# Changing a minibinder against a GGDEF domain-containing protein

The target, a GGDEF domain-containing protein from Micrococcaceae (possibly one domain of it): MITTLKAGSAYHVTGNTPQSIQEDLDSAVELARQQAMKDGRHGVLVTRHDPASFTVALSHEVPYGTTQEACQIRTVQR

The starting binder, 85 residues long: MKVKTRIERDPKGYLEIIIDVEVPSEAEIIFHRLYDAGLADPERYRLSGERDWEDGSFRYRLGAPDGLSLKEAERLAERVRRALQ

In silico complex, binder last:
């Protein structure tokens, strides 16, 4: 599931299976990448909050031309 | 699932395991294998990913906050290969 936080620049992604997550991440990253290409000043940052929850956003800290993924939070128990 | 692993030194001189994901659409399956093996625990490891827009290549980088000796890096690379069999 893709939830738009700010069109073109930030999305939240959740899912139940690795395959559905991969498909939605790819879609959200593509939307963000298209926006980044218009200004040429940002890369895309994928932040993993848990195994099935992500934020995809433009970031000044990521070099233009790349998408970086950061793992930040362990999963919730049970 | 097809990955290649290698050991590289980062700019600070620390050794990291590079996991080249040969089929980029498998990246999430690979993450979950690493997670289940305890290799994505941020208290013990630094795991990140990087995708190049031009060629679509994707890789994980696995390191430790305090760095790895060569022997530690070799053992960690073997654990990665086992987790991804």

At the site, the binder's first helix lies against target P18, I21, Q22, L25, R48 and P51. The binder's third strand pairs with the target strand carrying T67 and E69, and binder W53 reaches from a loop toward target V44 and Y64.

All structures and effects on binding described here are computed predictions, not laboratory measurements. Each mutant is made from the parent, the best design so far, and its changes are carried forward only if it outranks that parent.

## S48K

Q: Is the S48K mutant predicted to improve on the parent?

A: No, it is a step backward. Serine and lysine at this third-strand position both only graze target E69. Elsewhere, binder E28 loses its contacts with target P18 and Q22, so the cost may be indirect.

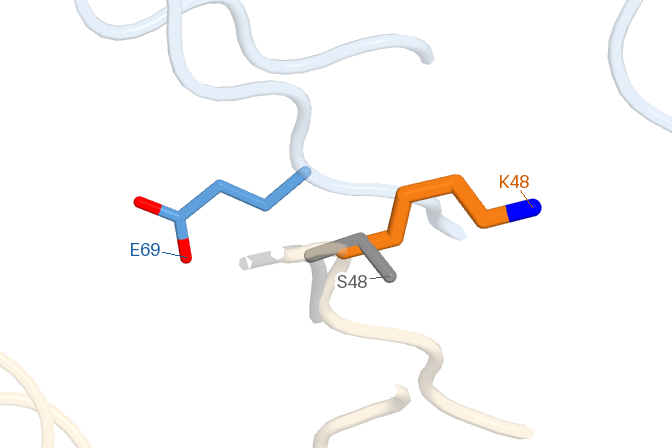
S48K beside target E69, with the old side chain in gray, the new one in orange and target residues in blue. Only one of the repeated predictions is pictured each time, with dashes for its possible hydrogen bonds; the discussion ignores those that don't recur across predictions.

## D41E

Q: I need a binder at least as good as the parent. Is D41E expected to clear that bar?

A: Yes, it roughly matches it. Binder D41 sits in a loop with no lasting target contact. Glutamate keeps the charge and reaches slightly farther, but only brushes target T75, apparently too little to matter. The parent keeps D41.

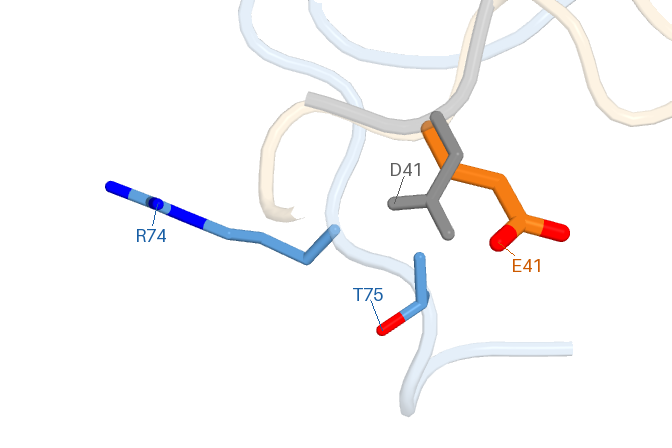
D41E with target R74 and T75.

## E28K and R51Y

Q: Do E28K and R51Y together reduce the binder's predicted affinity?

A: Yes, sharply. In the first helix, binder E28 nestles among target P18, I21, Q22, L25 and F54 and forms a salt bridge with target R48. Lysine holds none of these, and the binder shifts, its K12 pairing with target E61. On the third strand, Y51 keeps the backbone hydrogen bond to target T67 and adds packing there. Reversing the charge beside R48 is the likelier culprit, though this mutant cannot separate the changes.

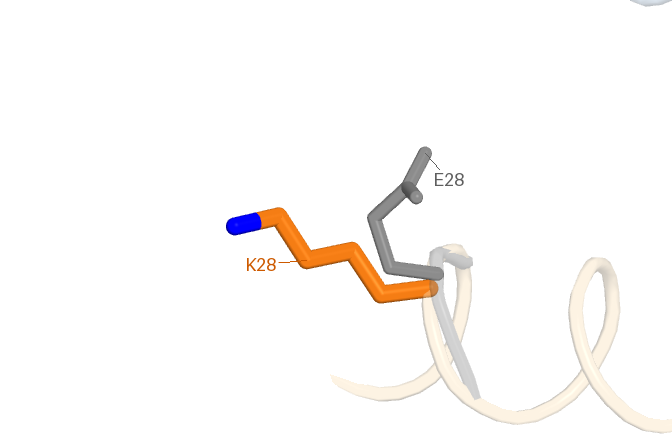
E28K, with the old binder laid onto the new pose and no target residue near enough to draw.

## A27M

Q: Is A27M a predicted improvement on the parent?

A: No, it is a setback. Binder A27, in the first helix, makes a backbone hydrogen bond to target Q22. Methionine loses that bond and only skims target Q22 and E69. Its bulk may keep the helix from settling as closely.

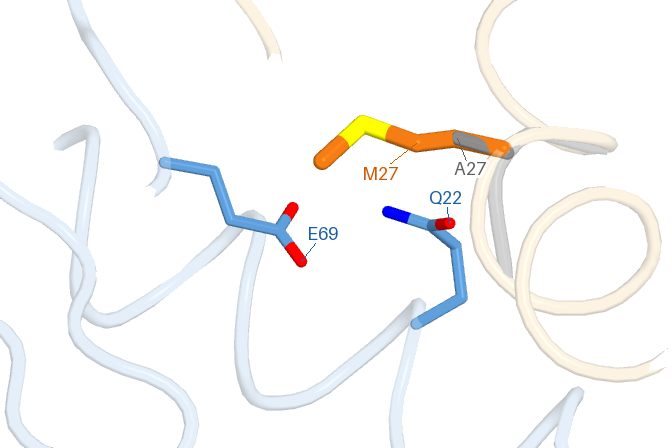
A27M with target Q22 and E69.

## I29E

Q: Is I29E computed to be at least as good as the parent?

A: No, it falls short. Binder I29 lightly touches target P18 from the first helix, while glutamate finds no stable partner. The neighboring binder E28 also loses its packing against target P18 and I21 and its backbone bond to Q22. Isoleucine may help position this part of the helix.

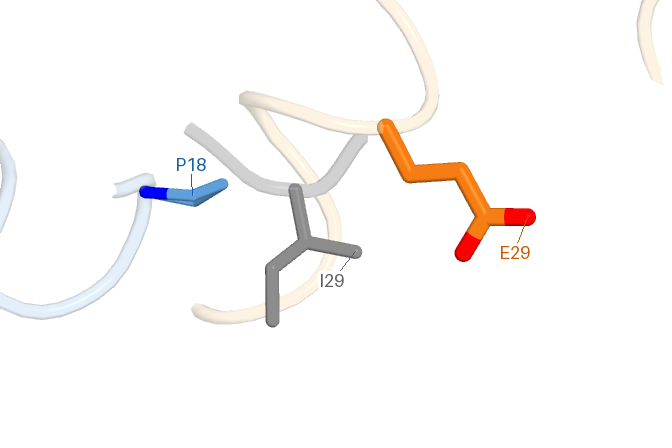
I29E with target P18.

## Y60R

Q: Does Y60R lower the modelled affinity for the target?

A: No, it leaves it about as it is. Binder Y60, on the fourth strand, is at the fringe of target R48 and E69. Arginine forms a salt bridge with E69 but also brings its positive charge near R48, so attraction and repulsion plausibly cancel. Y60 stays.

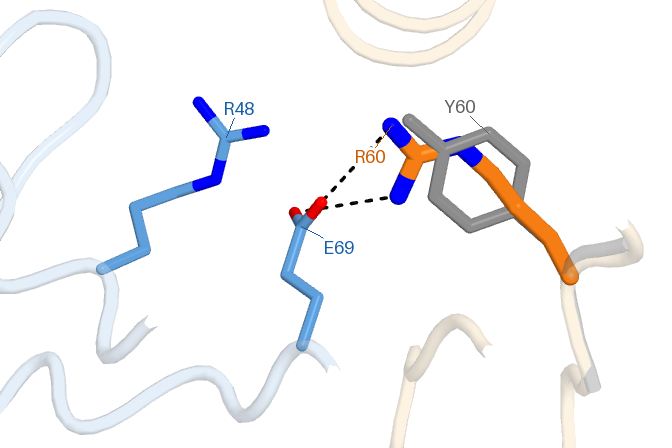
Y60R with target R48 and E69.

## Y60N

Q: Would Y60N be expected to improve on the parent?

A: No, it is a large step backward. With asparagine here, the binder cannot be placed on the target with confidence. Tyrosine's faint contacts with target R48 and E69 do not explain this. Since arginine is tolerated, the binder's own fold may need a larger side chain on this strand.

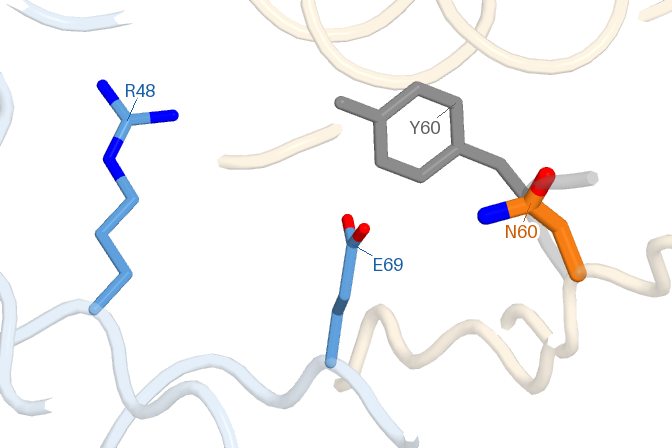
Y60N with target R48 and E69.

## P42K

Q: Is P42K predicted to meet the standard set by the parent?

A: Yes, and it surpasses it. Binder P42, in a loop, only grazes target R74. Lysine lies along target Q72 and R74, hydrogen-bonds to Q72 and makes a backbone-to-backbone bond with I73. Unlike proline, it has a backbone NH to donate and more freedom to adjust, which may let the loops pair.

Binder D41 now meets target T75, and binder E43 forms a salt bridge with R74. These gains seem to outweigh lysine's like charge near R74 and the lost contact between binder E28 and target F54. This mutant becomes the parent.

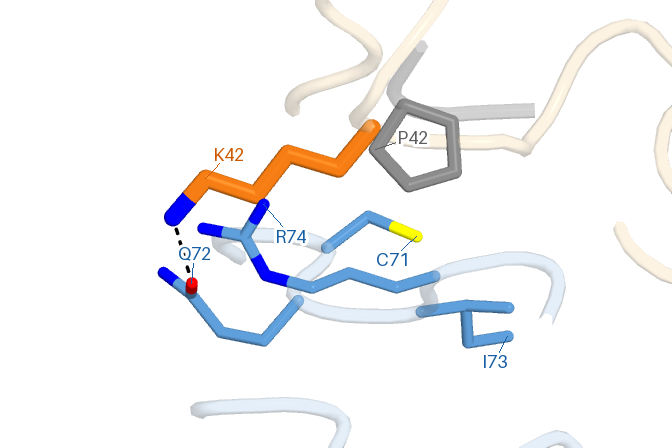
P42K with target C71, Q72, I73 and R74.

## I29N

Q: Does I29N reduce the computed affinity?

A: Yes, greatly. Asparagine brushes target P18 much as isoleucine does, and binder F31 loses touch with target C71. That hardly accounts for so large a drop. Both polar replacements at binder position 29 fare badly, suggesting that a hydrophobic side chain supports the helix or its placement.

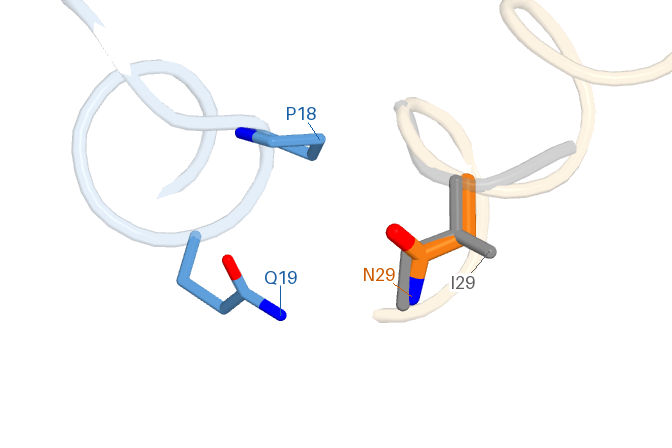
I29N with target P18 and Q19.

## E28K

Q: Is E28K alone predicted to be better than the parent?

A: No, it is far worse. Lysine gives up the salt bridge to target R48 and the packing from target P18 to L25. The binder shifts, its F31 leaving R48 and its H32 leaving target P18 and P51. New contacts from binder L47 and E50 do not compensate. E28K is thus harmful without R51Y, probably because a long, positive side chain fits poorly beside R48.

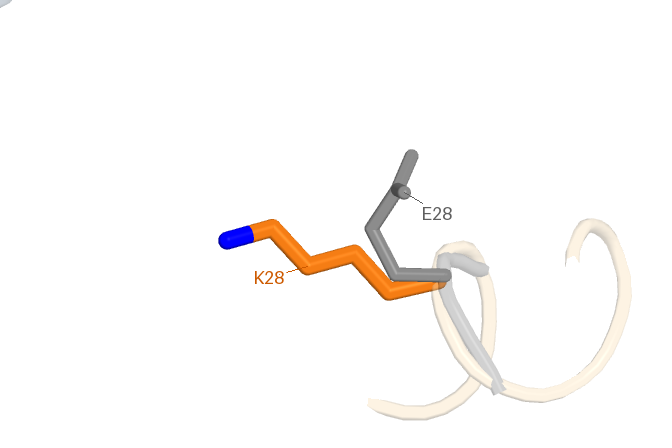
E28K, with the old binder overlaid on the new pose and no target residue within drawing range.

## E28Q and G49A

Q: I need to match the parent or beat it. Is E28Q with G49A expected to do so?

A: No, it falls short. Binder Q28 still rests against target P18, I21 and Q22, but trades the R48 salt bridge for a hydrogen bond and loses the L25 contact and the backbone bond to Q22. On the third strand, A49 keeps glycine's backbone bond to target E69, while binder I29 gains packing against P18. Either the lost charge or the added methyl group could be responsible.

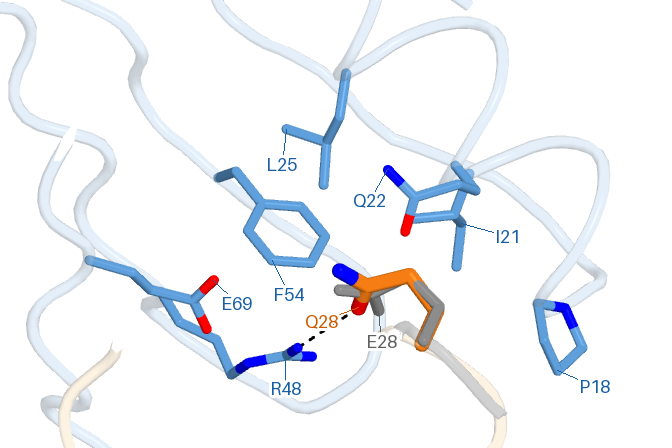
E28Q with target P18, I21, Q22, L25, R48, F54 and E69.

## S25T and Y35M

Q: Do S25T and Y35M weaken predicted binding?

A: Yes, they weaken it. Both lie in the binder's first helix. T25, like serine, only skims target Q22. Binder Y35 spans target P51 and I73, whereas methionine reaches only P51. Binder E28 and H32 also lose packing against target P18, and E28 against L25. Losing the broad aromatic ring is a plausible cause, but S25T cannot be ruled out.

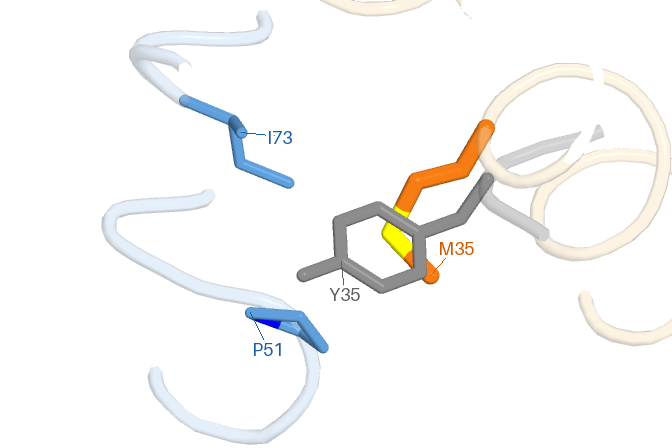
Y35M with target P51 and I73.

## R51L and Y60H

Q: Are R51L and Y60H together predicted to improve on the parent?

A: No, the two designs are roughly equal. Binder L51 keeps the backbone bond to target T67, which needs no particular side chain, and adds packing against it. H60 gives up tyrosine's light touch on target E69. The changes may each be neutral or may offset one another, and neither is carried forward.

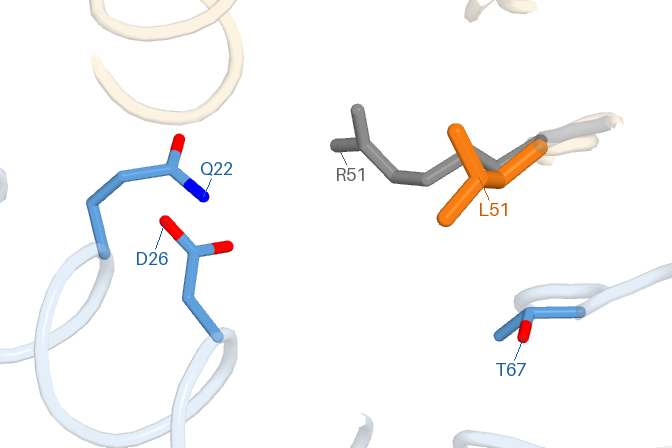
R51L with target Q22, D26 and T67.

## E28D

Q: With the parent as the bar, is E28D predicted to clear it?

A: No, it falls far short. Aspartate keeps the negative charge but is a carbon shorter, and it sustains none of glutamate's target contacts. Binder H32 and Y35 also come away from target P51, and new contacts at binder E50 and W53 do not make up for it. Position 28 appears to need reach, for which charge is no substitute.

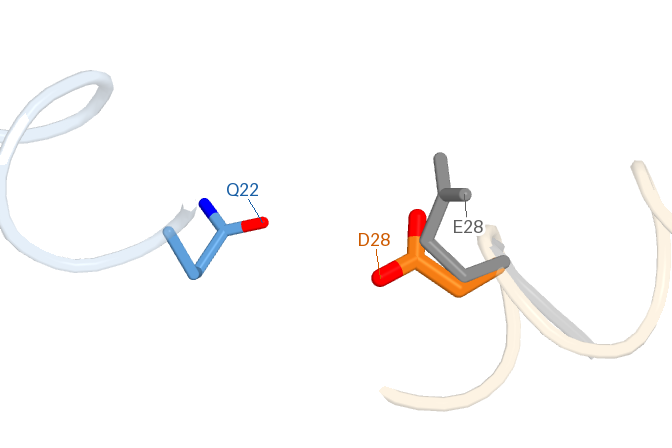
E28D with target Q22, the old binder laid onto the new pose.

## F31M and E50F

Q: Do F31M and E50F reduce the expected affinity?

A: Yes, they reduce it. From the first helix, binder F31 presses against target R48, C71 and I73, of which methionine retains only R48. On the third strand, F50 gains packing against target T66 and Q68, but binder E28, H32 and E43 each lose some of theirs. The losses seem to outweigh the gains along the strand, though neither change is isolated here.

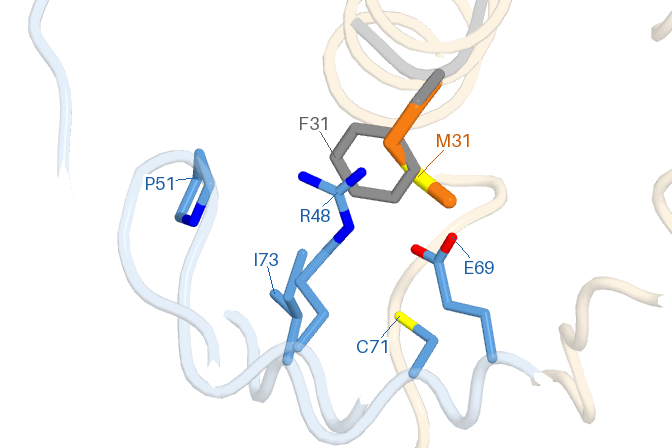
F31M with target R48, P51, E69, C71 and I73.

## F31A

Q: Is F31A modelled as an advance on the parent?

A: No, it is a major step back. Alanine scarcely reaches target R48 and leaves C71 and I73 altogether. Binder K42 also loses its hydrogen bond to target Q72, and binder D41 its contact with T75. The phenyl ring probably fills the space between helix and target while steadying the nearby loop contacts.

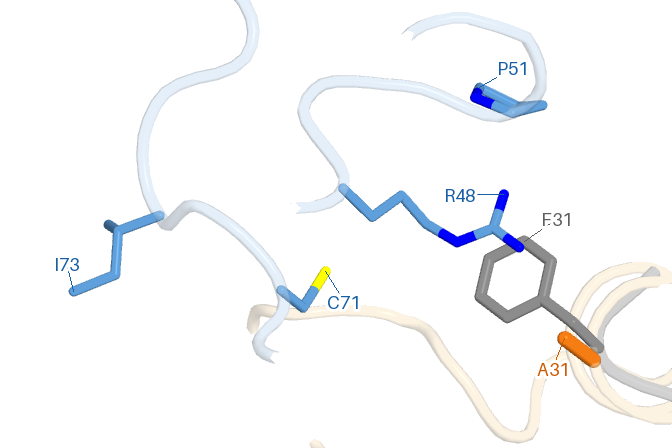
F31A with target R48, P51, C71 and I73.

## W53Y

Q: Is W53Y expected to bind at least as well as the parent?

A: No, it misses by a wide margin. Binder W53 is tucked among target R33, G43, V44, Y64, G65 and T66, with hydrogen bonds to G65, T66 and T67. The tyrosine mutant has no reliable placement, so its contacts cannot be read. Presumably its smaller ring cannot reproduce the indole's surface and hydrogen-bond geometry.

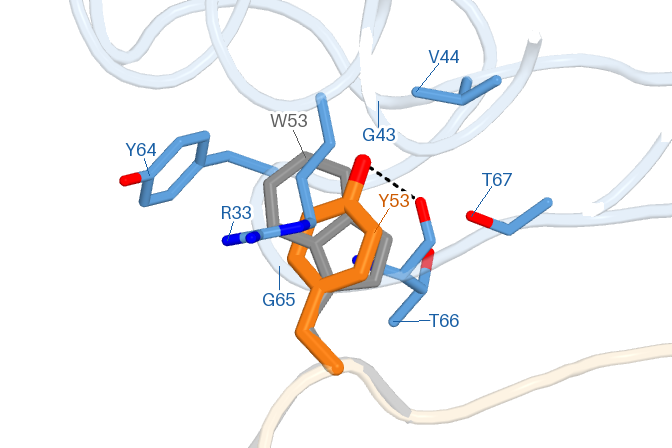
W53Y with target R33, G43, V44 and Y64 through T67.

## E28Q and H32F

Q: Do E28Q and H32F together lower the predicted affinity?

A: No, they raise it. In the first helix, F32 gives up histidine's hydrogen bond to the target P51 backbone, but keeps the packing against P18 and P51 and adds I21. A nonpolar ring should suit that hydrophobic patch. Binder Q28 retains glutamate's packing and backbone bond, hydrogen-bonds to target R48 in place of the salt bridge, and removes a negative charge near target E69.

E28Q fares worse alongside G49A, which hints that F32 helps, but neither change is tested alone. Both are carried forward.

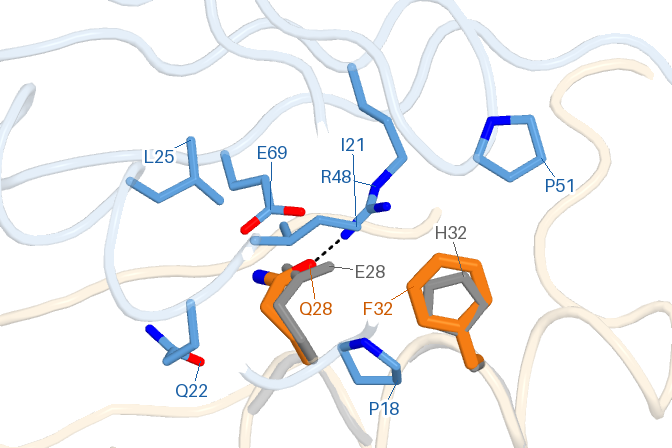
E28Q and H32F with target P18, I21, Q22, L25, R48, P51 and E69.

## The best design

The best design carries E28Q, H32F and P42K. It is predicted to be far better than the starting binder, and its interface is modelled with confidence.

Its sequence: MKVKTRIERDPKGYLEIIIDVEVPSEAQIIFFRLYDAGLADKERYRLSGERDWEDGSFRYRLGAPDGLSLKEAERLAERVRRALQ

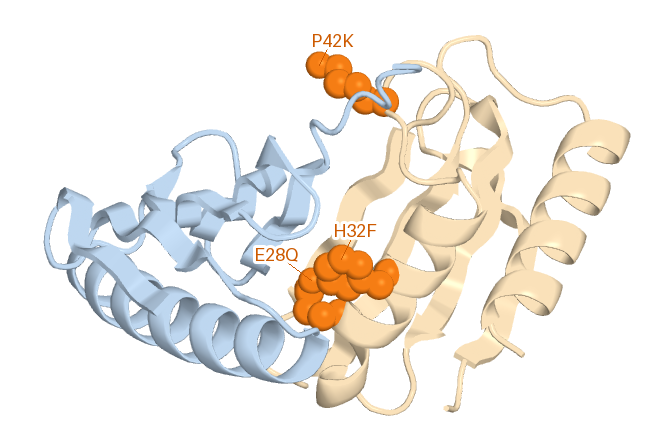
The whole final complex, with the target in pale blue, the binder in pale orange and the side chains changed by E28Q, H32F and P42K as orange spheres.

## What this target wants from a binder

The predictions favor a closely seated first helix. Binder position 28 needs the length of glutamate or glutamine and a polar tip that can bond to target R48, with glutamine favored only in company with F32. Aromatic rings suit the positions that follow: F31 against target R48, C71 and I73, F32 against P18, I21 and P51, and probably Y35 across P51 and I73. Behind these, the predictions prefer a small A27 and a hydrophobic I29.

In the binder's loops, they favor tryptophan at 53 and lysine over proline at 42, where the binder can then engage target Q72 through T75. Binder positions 49 and 51 hold the target strand through backbone bonds, and 51 appears to tolerate another side chain.

They disfavor a positive or shortened side chain at binder position 28, polar residues at 29, smaller ones at 31 or 53, lysine at 48 and asparagine at 60. Even a conservative change such as E28D or W53Y can be very costly to predicted binding where the fit is close.